User: The target is DNA repair protein RecO from an unclassified Neorhizobium.

Target sequence: LDEHLGEFKLEPIRLRAAKLMERATAVYGVQAMGALLRLLPERDPHPHLFEALDIILDAFDDPSDAGELFVRFELAVLNDLGFGLDLTECAATGGRENLVYVSPKTGRAVSREAGMPYADRMLALPGFLSEGAASAADRDSMAEAFRLTGYFLHRHVYEPRGLTENAARDGFVQAALKALSKDTERQTG

Starting nanobody, numbered sequentially: QVQLVETGGGSVQAGDSLTLSCAASERISSIYVVGWYRQVPGKEREPVAALIVSRGRTNYADSVEGRFTISRDNAKNTMYLRMSSLKPEDTAVYYCAALYITPNHPIFLYWGQGTQVTVSS

Here is the predicted structure of the unmutated complex.
């Protein structure tokens, strides 16, 4: 239902984005999230993701917040497609402390100790993704998060389908990281 | 599974103040975004206010900025919308919404059942 109406349901969202055209994060974010929603199976409508998108768009008023919301949306899409990451325990030890890597092979978290011999082959796990909603990203941890979700989207979603990633995502990433650099300068300056 | 219950609605006169409460069945520190929305019969639901928990940042619709304040009390597991200088145009059913995130269950969105606010001139 909703995937056949995806273009119809997205029309008010695109009108909202047109009114915000001067905000690069909003423009690119709407385009990138819309593209992800079009990848969802038609027979599974995922109404929770469309409703979440509305809440996220209402929160895009400050671009400093947009990156974390966007990464969380990407994780939700991966989860709904069956490629959800497991970020709560170390794949090697079962421990919950010092989770700093993600295995690109399994999508599971790995502790510093267990992963250090293989660090050059691991993705970074930023703390805000393992510590819950109360932890905020800085520019560097946000960049790590974008690399993490981007890797799994490419591997599991775009590459197997012969699709190219939407250039809007790259634009969104740059705008979101720029906004976090400004936020850091305001707090320190 | 998360239940949100709005209270505090009622009938007031223009210029009055009113505070809405939204009690959550889950710890609100696990909620990523709290939002207040309102709906007039026959019209689309519109955003009123939002709180982004990780940064403590608030956003308001232009029509309410300066008059309404969103806040939270983690100890009481409750979110609030303080409404001052109320106008007849603020008459609506008010809903709270929560965007709720866990590491392995990425996004859940929950809505309350709504509470009526009526502002007479």
């Amino acid at each position: 239902l909703d995937e056949h109406l995806g273009e119809f349901k997205l029309e008010p969202i695109r009108l909202r984005a047109a009114k915000l055209m001067e905000r690069a994060t909003a423009v690119y974010g709407v385009q990138a999230m819309g593209a992800l929603l079009r990848l969802l199976p038609e027979r599974d409508p995922h109404p929770h993701l469309f409703e979440a998108l509305d809440i996220i768009l209402d929160a895009f008023d400050d671009p400093s917040d947009a990156g974390e919301l966007f990464v969380r949306f990407e994780l939700a899409v991966l989860n709904d497609l069956g490629f959800g990451l497991d970020l709560t325990e170390c794949a090697a030890t079962g421990g919950r402390e010092n989770l700093v890597y993600v295995s690109p092979k399994t999508g599971r978290a790995v502790s510093r100790e267990a992963g250090m011999p293989y660090a050059d082959r691991m993705l970074a796990l930023p703390g805000f993704l393992s510590e819950g909603a109360a932890s905020a990203a800085d520019r560097d941890s946000m960049a790590e998060a974008f690399r993490l979700t981007g890797y799994f989207l490419h591997r599991h979603v775009y590459e197997p389908r012969g699709l190219t990633e939407n250039a809007a995502r790259d634009g969104f990433v740059q705008a979101a990281l720029k906004a976090l650099s400004k936020d850091t300068e305001r707090q320190t300056g | 599974q998360v239940q949100l219950v709005e209270t505090g609605g009622g009938s007031v006169q223009a210029g009055d103040s009113l505070t809405l409460s939204c009690a959550a069945s889950e710890r609100i520190s696990s909620i990523y975004v709290v939002g207040w929305y309102r709906q007039v019969p026959g019209k689309e639901r519109e955003p009123v206010a939002a709180l982004i928990v990780s940064r403590g940042r608030t956003n308001y619709a232009d029509s309410v900025e300066g008059r309404f304040t969103i806040s939270r009390d983690n100890a009481k597991n409750t979110m609030y919308l303080r409404m001052s200088s109320l106008k007849p145009e603020d008459t609506a059913v008010y809903y709270c919404a929560a965007l709720y995130i866990t590491p392995n269950h990425p996004i859940f969105l929950y809505w309350g059942q709504g509470t009526q606010v009526t502002v007479s001139s």

Expert: Every structure and binding outcome here comes from prediction, not measurement.

User: What does Y32R/I52F/P103A do?

Expert: Predicted binding is stronger, and this mutant becomes the template. In CDR1, Arg32 replaces tyrosine's hydrogen bond to target Glu68 with a salt bridge, despite lying near the like-charged Arg72. In CDR2, Phe52 covers target Asp58 and Ala59, while CDR3's Ala103 meets Leu87 instead of Thr88. Charge pairing may help, but no substitution is isolated.

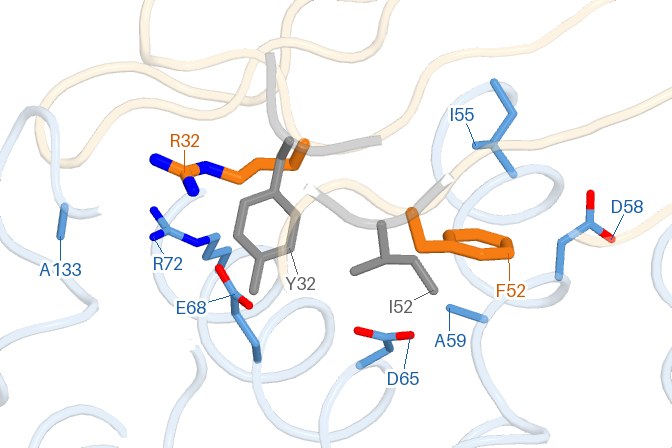
Y32R and I52F near target Asp58, Ala59 and Glu68, with old side chains gray, new ones orange and target residues blue. Only one of the repeated predictions is pictured each time, with dashes for its possible hydrogen bonds; some don't hold up in repeat predictions, and the text doesn't count them.

User: And S29R/R32K/A103D?

Expert: Predicted binding is essentially unchanged, so the template stays. Lys32 preserves the salt bridge to target Glu68, suggesting that either positive side chain serves. Arg29 in CDR1 and Asp103 only graze the target.

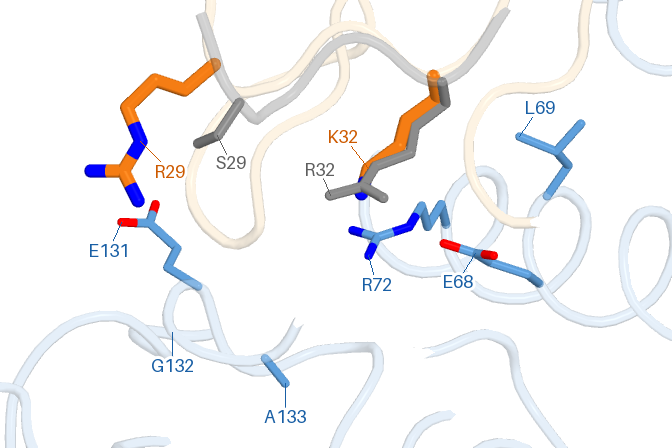
R32K and S29R near target Glu68, Arg72 and Glu131.

User: How does R32Y/R55S/I101F/N104P fare?

Expert: The modelled interface deteriorates. Restoring Tyr32 removes the salt bridge to target Glu68, one plausible cause. CDR2's Ser55 trades packing on target Ser64 and Ala136 for a hydrogen bond to Asp65. In CDR3, Phe101 adds contact with target Leu69, and Pro104 bonds through its backbone to Asn79 instead of engaging Thr88.

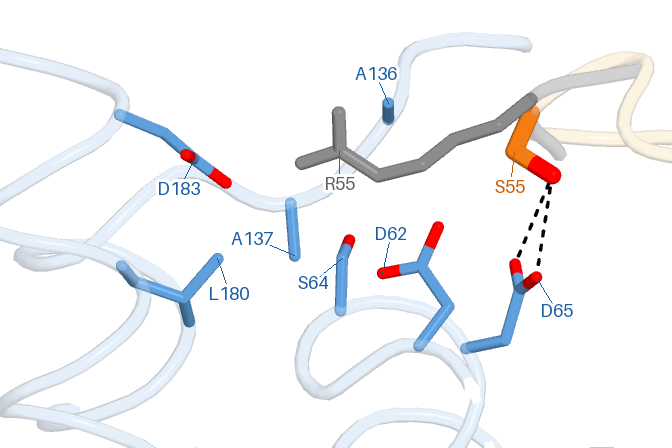
R55S near target Ser64, Asp65 and Ala136.

User: What about S29G/S30D/L99S/I107V?

Expert: This mutant is expected to be a much weaker binder. Shrinking the CDR3 residues Leu99 and Ile107 loses their packing against target Ala52, Phe73 and Ala76. That lost hydrophobic contact probably outweighs a new hydrogen bond from CDR1's Asp30 to the target's Gly132 backbone.

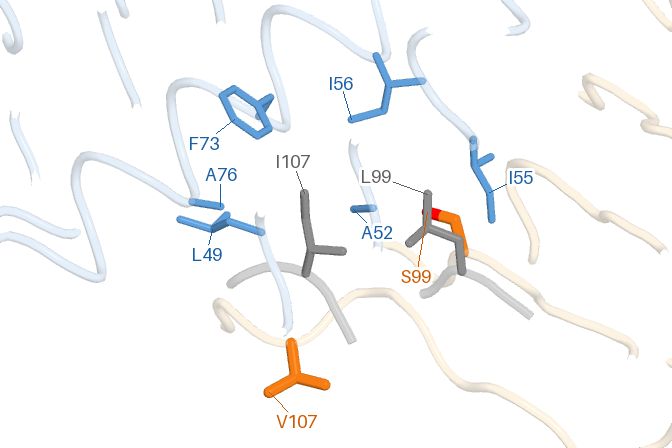
I107V and L99S near target Ala52, Phe73 and Ala76.

User: What happens with A50I/R55N/N59D/L109F?

Expert: The predicted effect is strongly negative. In CDR2, Asp59 gives up a hydrogen bond to the target's Asp58 backbone and sits near Asp61, where like charges may repel. Asn55 makes only faint contact where arginine packed. Ile50 reaches target Asp58, and CDR3's Phe109 keeps leucine's partners, Glu51 and Ile55.

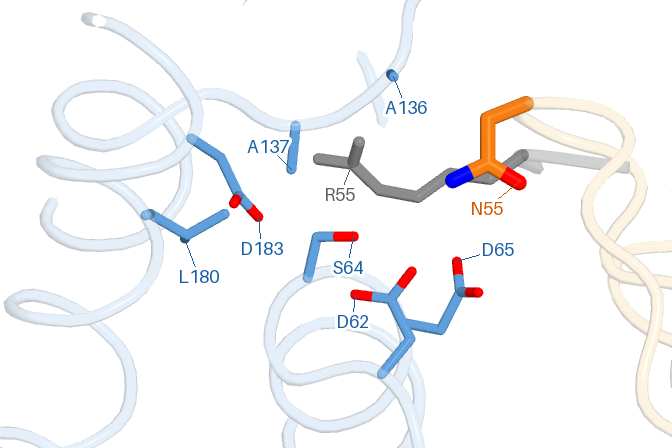
R55N near target Asp62, Ser64 and Asp65.

User: And S30R/F52Y/L99Y/I107W?

Expert: Predicted binding is weaker. Yet Arg30 gains a salt bridge to target Glu131, Tyr52 bonds to the backbone of Asp58 and Ala59, and Tyr99 and Trp107 spread over more hydrophobic surface, including Ile56. These added contacts do not explain the decline.

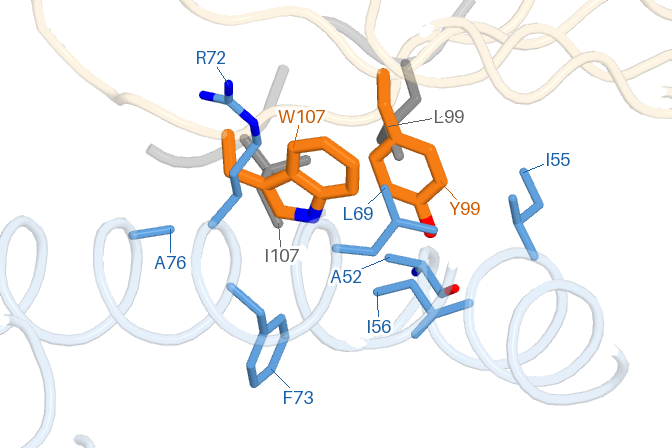
I107W and L99Y near target Ile55, Ile56 and Phe73.

User: What does N59Q/L99Y give?

Expert: The pair is computed to be unfavorable. The longer Gln59 hydrogen-bonds to target Asp61 instead of the Asp58 backbone, and Tyr99 extends from Ala52 onto Ile55. Both mutants carrying Tyr99 fall behind, hinting that the ring fits poorly, though it never appears alone.

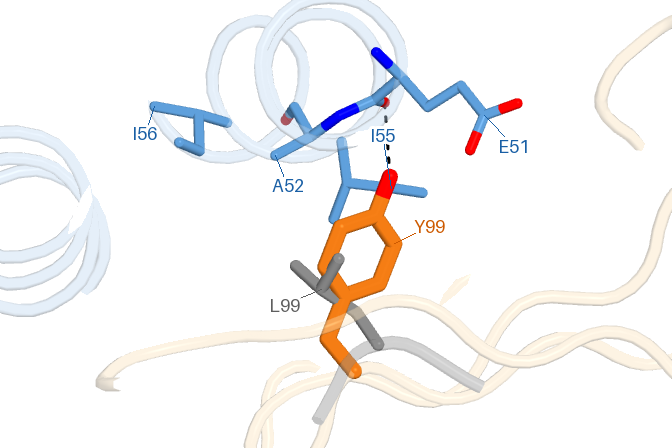
L99Y near target Ala52 and Ile55.

User: How about I101V/L109M?

Expert: The modelled interface improves, making this the new template. The smaller Val101 still rests on target Arg72, while flexible Met109 keeps Ile55 but leaves Glu51. Binder Phe52 and Ile107 gain contact with target Leu69 and Arg72, respectively, so the neighboring side chains may settle better.

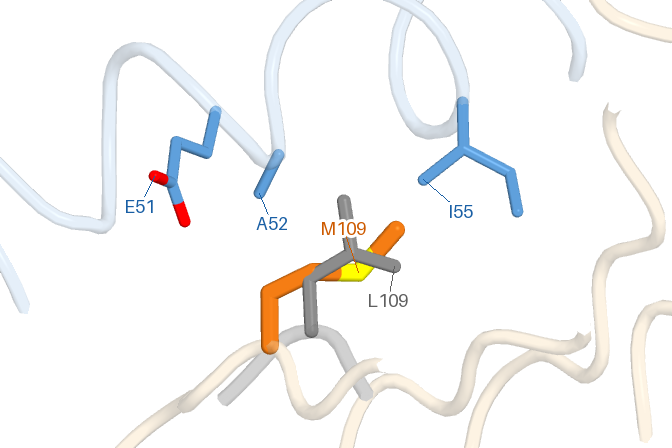
L109M near target Glu51, Ala52 and Ile55.

User: What follows from R57W/V101Q/P106D/I107N?

Expert: Predicted binding is far weaker, and the pose shifts. CDR2's Trp57 forfeits arginine's salt bridges to target Asp61 and Asp65. In CDR3, polar Asp106 and Asn107 abandon the packing around target Phe73, Leu75 and Ala76, while Gln101 bonds through its backbone to Arg72. Both the lost charge pairing and the lost packing could matter.

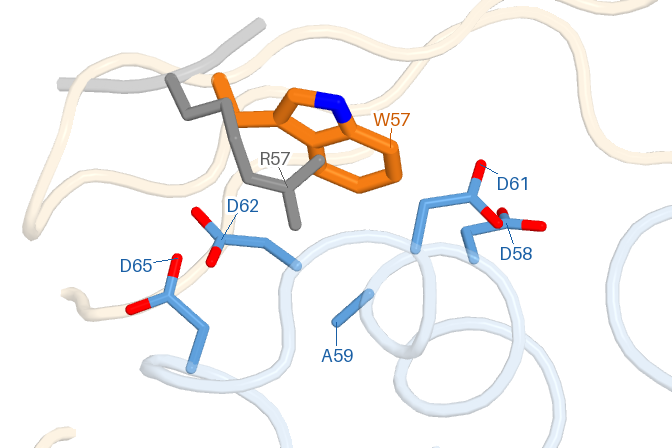
R57W near target Asp61, Asp62 and Asp65.

User: And A50T/I107V?

Expert: The predicted effect is neutral, leaving the template as it is. Val107 retains target Ala76 but loses Arg72 and Phe73. Thr50, where alanine had no lasting contact, meets target Ile55 and hydrogen-bonds to Asp58, perhaps compensating.

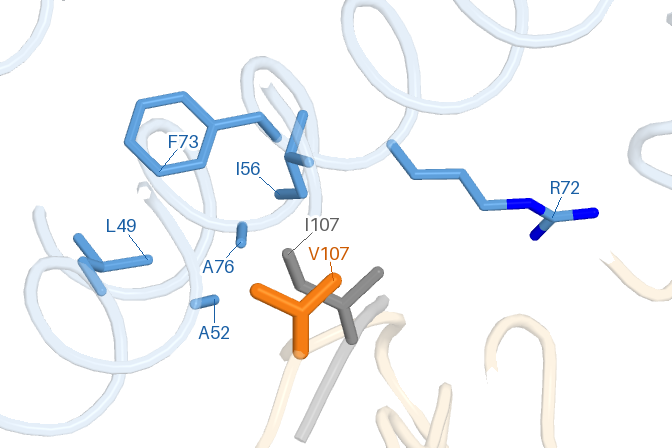
I107V near target Arg72, Phe73 and Ala76.

User: What does S54F/H105D do?

Expert: The modelled interface deteriorates. CDR2's Ser54 lies lightly against target Asp65, Glu68 and the Ala134–Ala136 loop, whereas Phe54 presses on that loop alone. CDR3's Asp105 loses histidine's faint contact with target Ala76. The ring may crowd a site suited to a small polar residue.

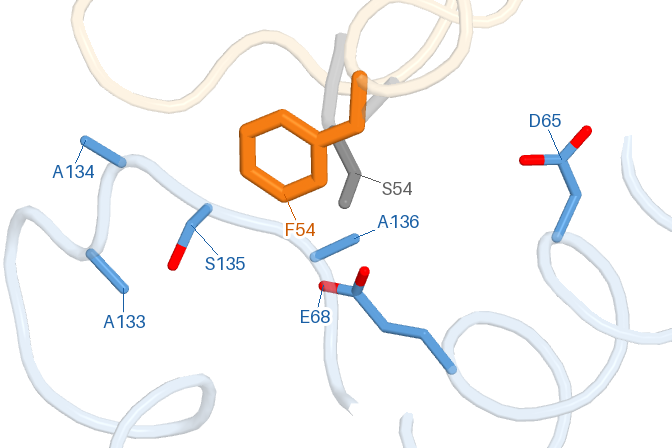
S54F near target Ala134, Ser135 and Ala136.

User: How does R55Y/I107T compare?

Expert: It is computed to be highly unfavorable. Tyr55 bonds to the target's Ala137 backbone but loses the salt bridge to Asp62. Thr107 exchanges packing on target Arg72, Phe73 and Ala76 for a hydrogen bond to the Arg72 backbone, probably a poor trade on a hydrophobic patch.

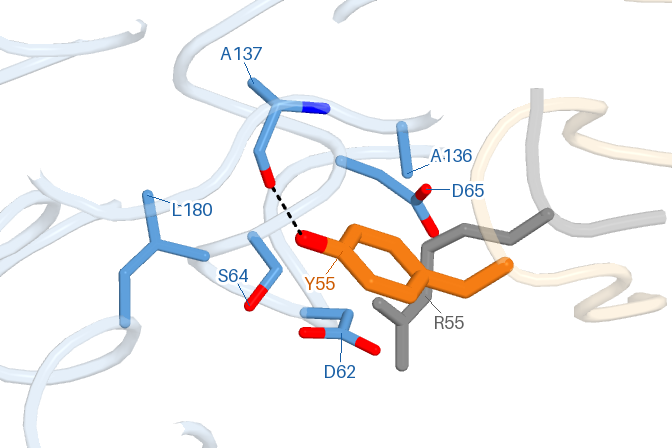
R55Y near target Asp62, Ser64 and Ala137.

User: And V101W/I107Y?

Expert: Predicted binding holds about level, and the template is kept. Trp101 adds contact with target Leu75, Tyr107 adds Ile56 and Leu69, and both bond to the target's backbone. However, binder Arg32 and Arg55 lose their salt bridges to Glu68 and Asp62, possibly cancelling the gains.

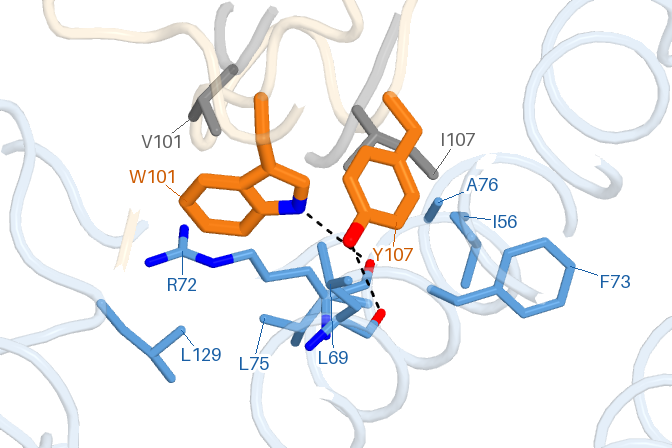
I107Y and V101W near target Leu69, Arg72 and Leu75.

User: What about V33L/R57L/L99N/I107L?

Expert: A much weaker binder is expected. The mutant cannot be placed reliably on the target, so its contacts are unknown. It alters CDR1's Val33, which sits against target Ile55 and Leu69, removes Arg57's charge and makes position 99 polar, but the cause cannot be singled out.

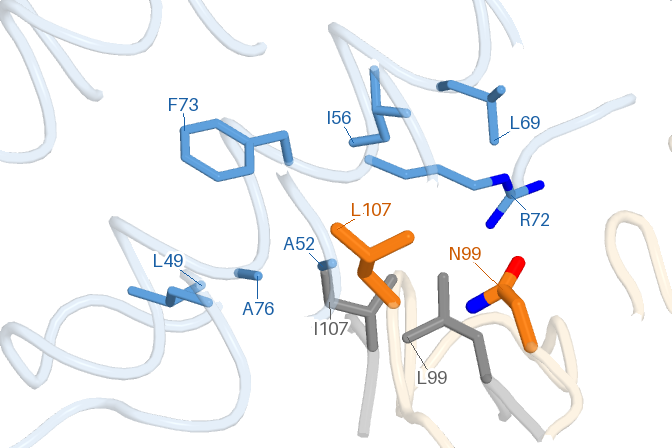
I107L and L99N near target Ala52, Ile56 and Phe73.

User: What happens with S29D/S30N/N104A/I107L?

Expert: The predicted effect is positive, and this mutant takes over as the template. Ala104 forms a backbone hydrogen bond to target Asn79, which asparagine only brushed. Leu107 keeps target Arg72 and Phe73, and framework Trp111 gains a hydrogen bond to Glu51. Positions 29 and 30 still make no lasting contact, so the benefit may come from CDR3.

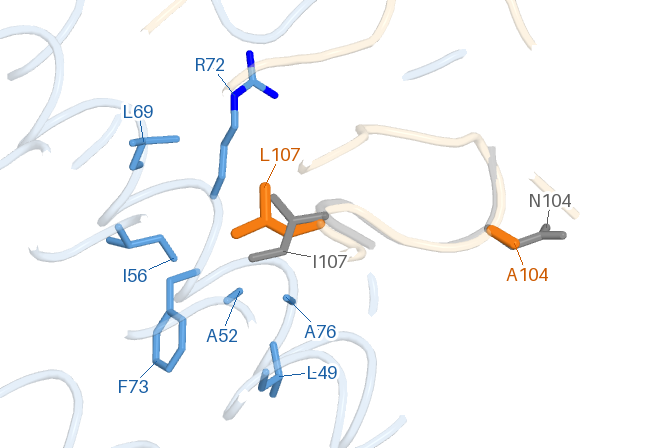
I107L and N104A, with target Arg72, Phe73 and Ala76.

User: And V33W/V34Y/V53Y/H105Q?

Expert: Predicted binding is weaker. Trp33 keeps target Ile55 but loses Leu69, while Tyr34, Tyr53 and Gln105 find no stable partner. Binder Arg57 and Asn59 lose hydrogen bonds to target Ala59 and Asp58, suggesting that the added bulk disturbs CDR2.

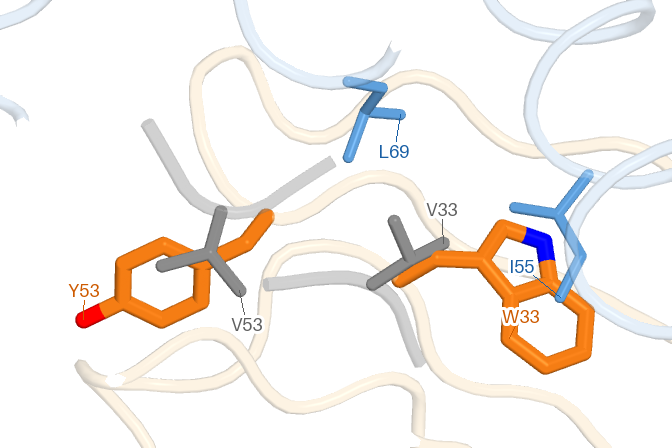
V33W and V53Y, with target Ile55 and Leu69.

User: How does G35S/F52V/R55S/P106A fare?

Expert: The modelled interface is about as good as before, so the template stands. Val52 and Ala106 cover less of the target, and Ser55 swaps salt bridges to Asp62 and Asp183 for a hydrogen bond to Asp65. Closer contact between CDR1's Ser35 and target Ile55, plus framework contacts with Asp58, may compensate. Arg55 thus appears replaceable in some settings.

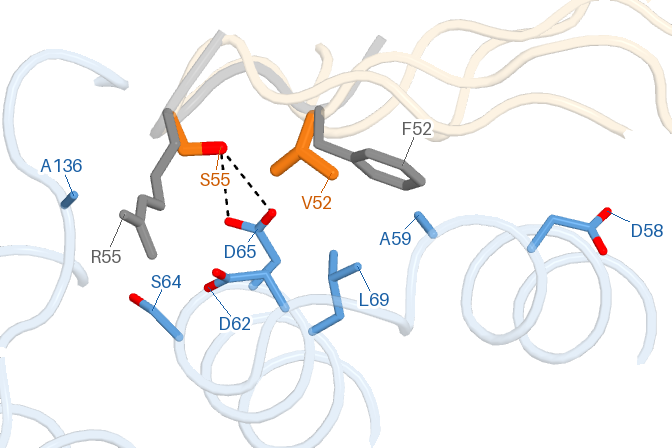
R55S and F52V near target Ala59, Asp62 and Asp65.

User: What does V53F/S54L do?

Expert: These substitutions are computed to be unfavorable. Phe53, like valine, does not engage the target. Leu54 leans on target Ser135 and Ala136 and loses serine's light contact with Asp65 and Glu68. As with Phe54, a larger hydrophobic side chain may suit this spot poorly.

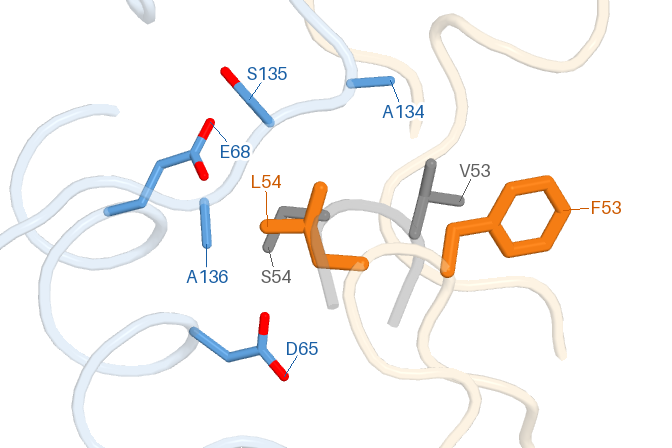
S54L and V53F, with target Glu68, Ser135 and Ala136.

User: Which design is best overall, and what does this target want?

Expert: The best carries S29D/S30N/Y32R/I52F/I101V/P103A/N104A/I107L/L109M. Its predicted binding is much stronger than the starting nanobody's, with a confidently modelled interface.

Its sequence: QVQLVETGGGSVQAGDSLTLSCAASERIDNIRVVGWYRQVPGKEREPVAALFVSRGRTNYADSVEGRFTISRDNAKNTMYLRMSSLKPEDTAVYYCAALYVTAAHPLFMYWGQGTQVTVSS

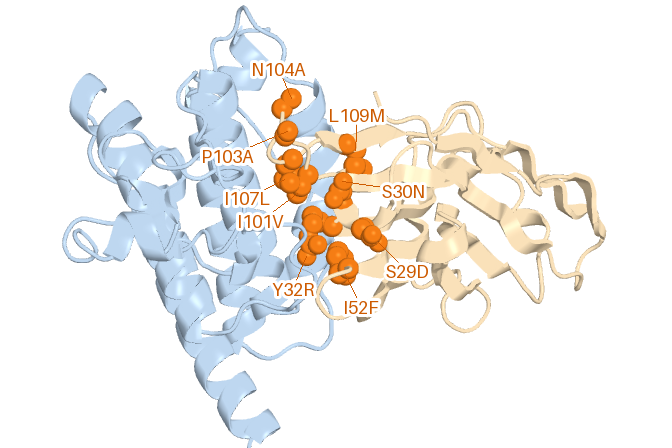
The final complex, with the target pale blue, the binder pale orange and side chains that differ from the start as orange spheres.

The predictions favor positive charge facing the target's acidic residues: arginine or lysine at binder position 32 for Glu68, and Arg57 for Asp61 and Asp65. Arg55 pairs with target Asp62 and Asp183 but seems less essential. Binder Phe52 and Asn59 suit the stretch around target Asp58.

Against the target's helices, they favor medium-sized hydrophobic side chains: binder Val33, Leu99 and Met109 around Ile55 and Ile56, and Val101, Pro106 and Leu107 along Arg72 to Ala76. Binder Ala104 adds a backbone bond to target Asn79.

They disfavor mutants with small polar residues at binder positions 99 or 107, tyrosine at 99, no charge at 57, an acid at 59, or bulk at 33, 53 or 54. These substitutions always come with others, so each rule is an inference, and extra contacts alone do not ensure stronger predicted binding.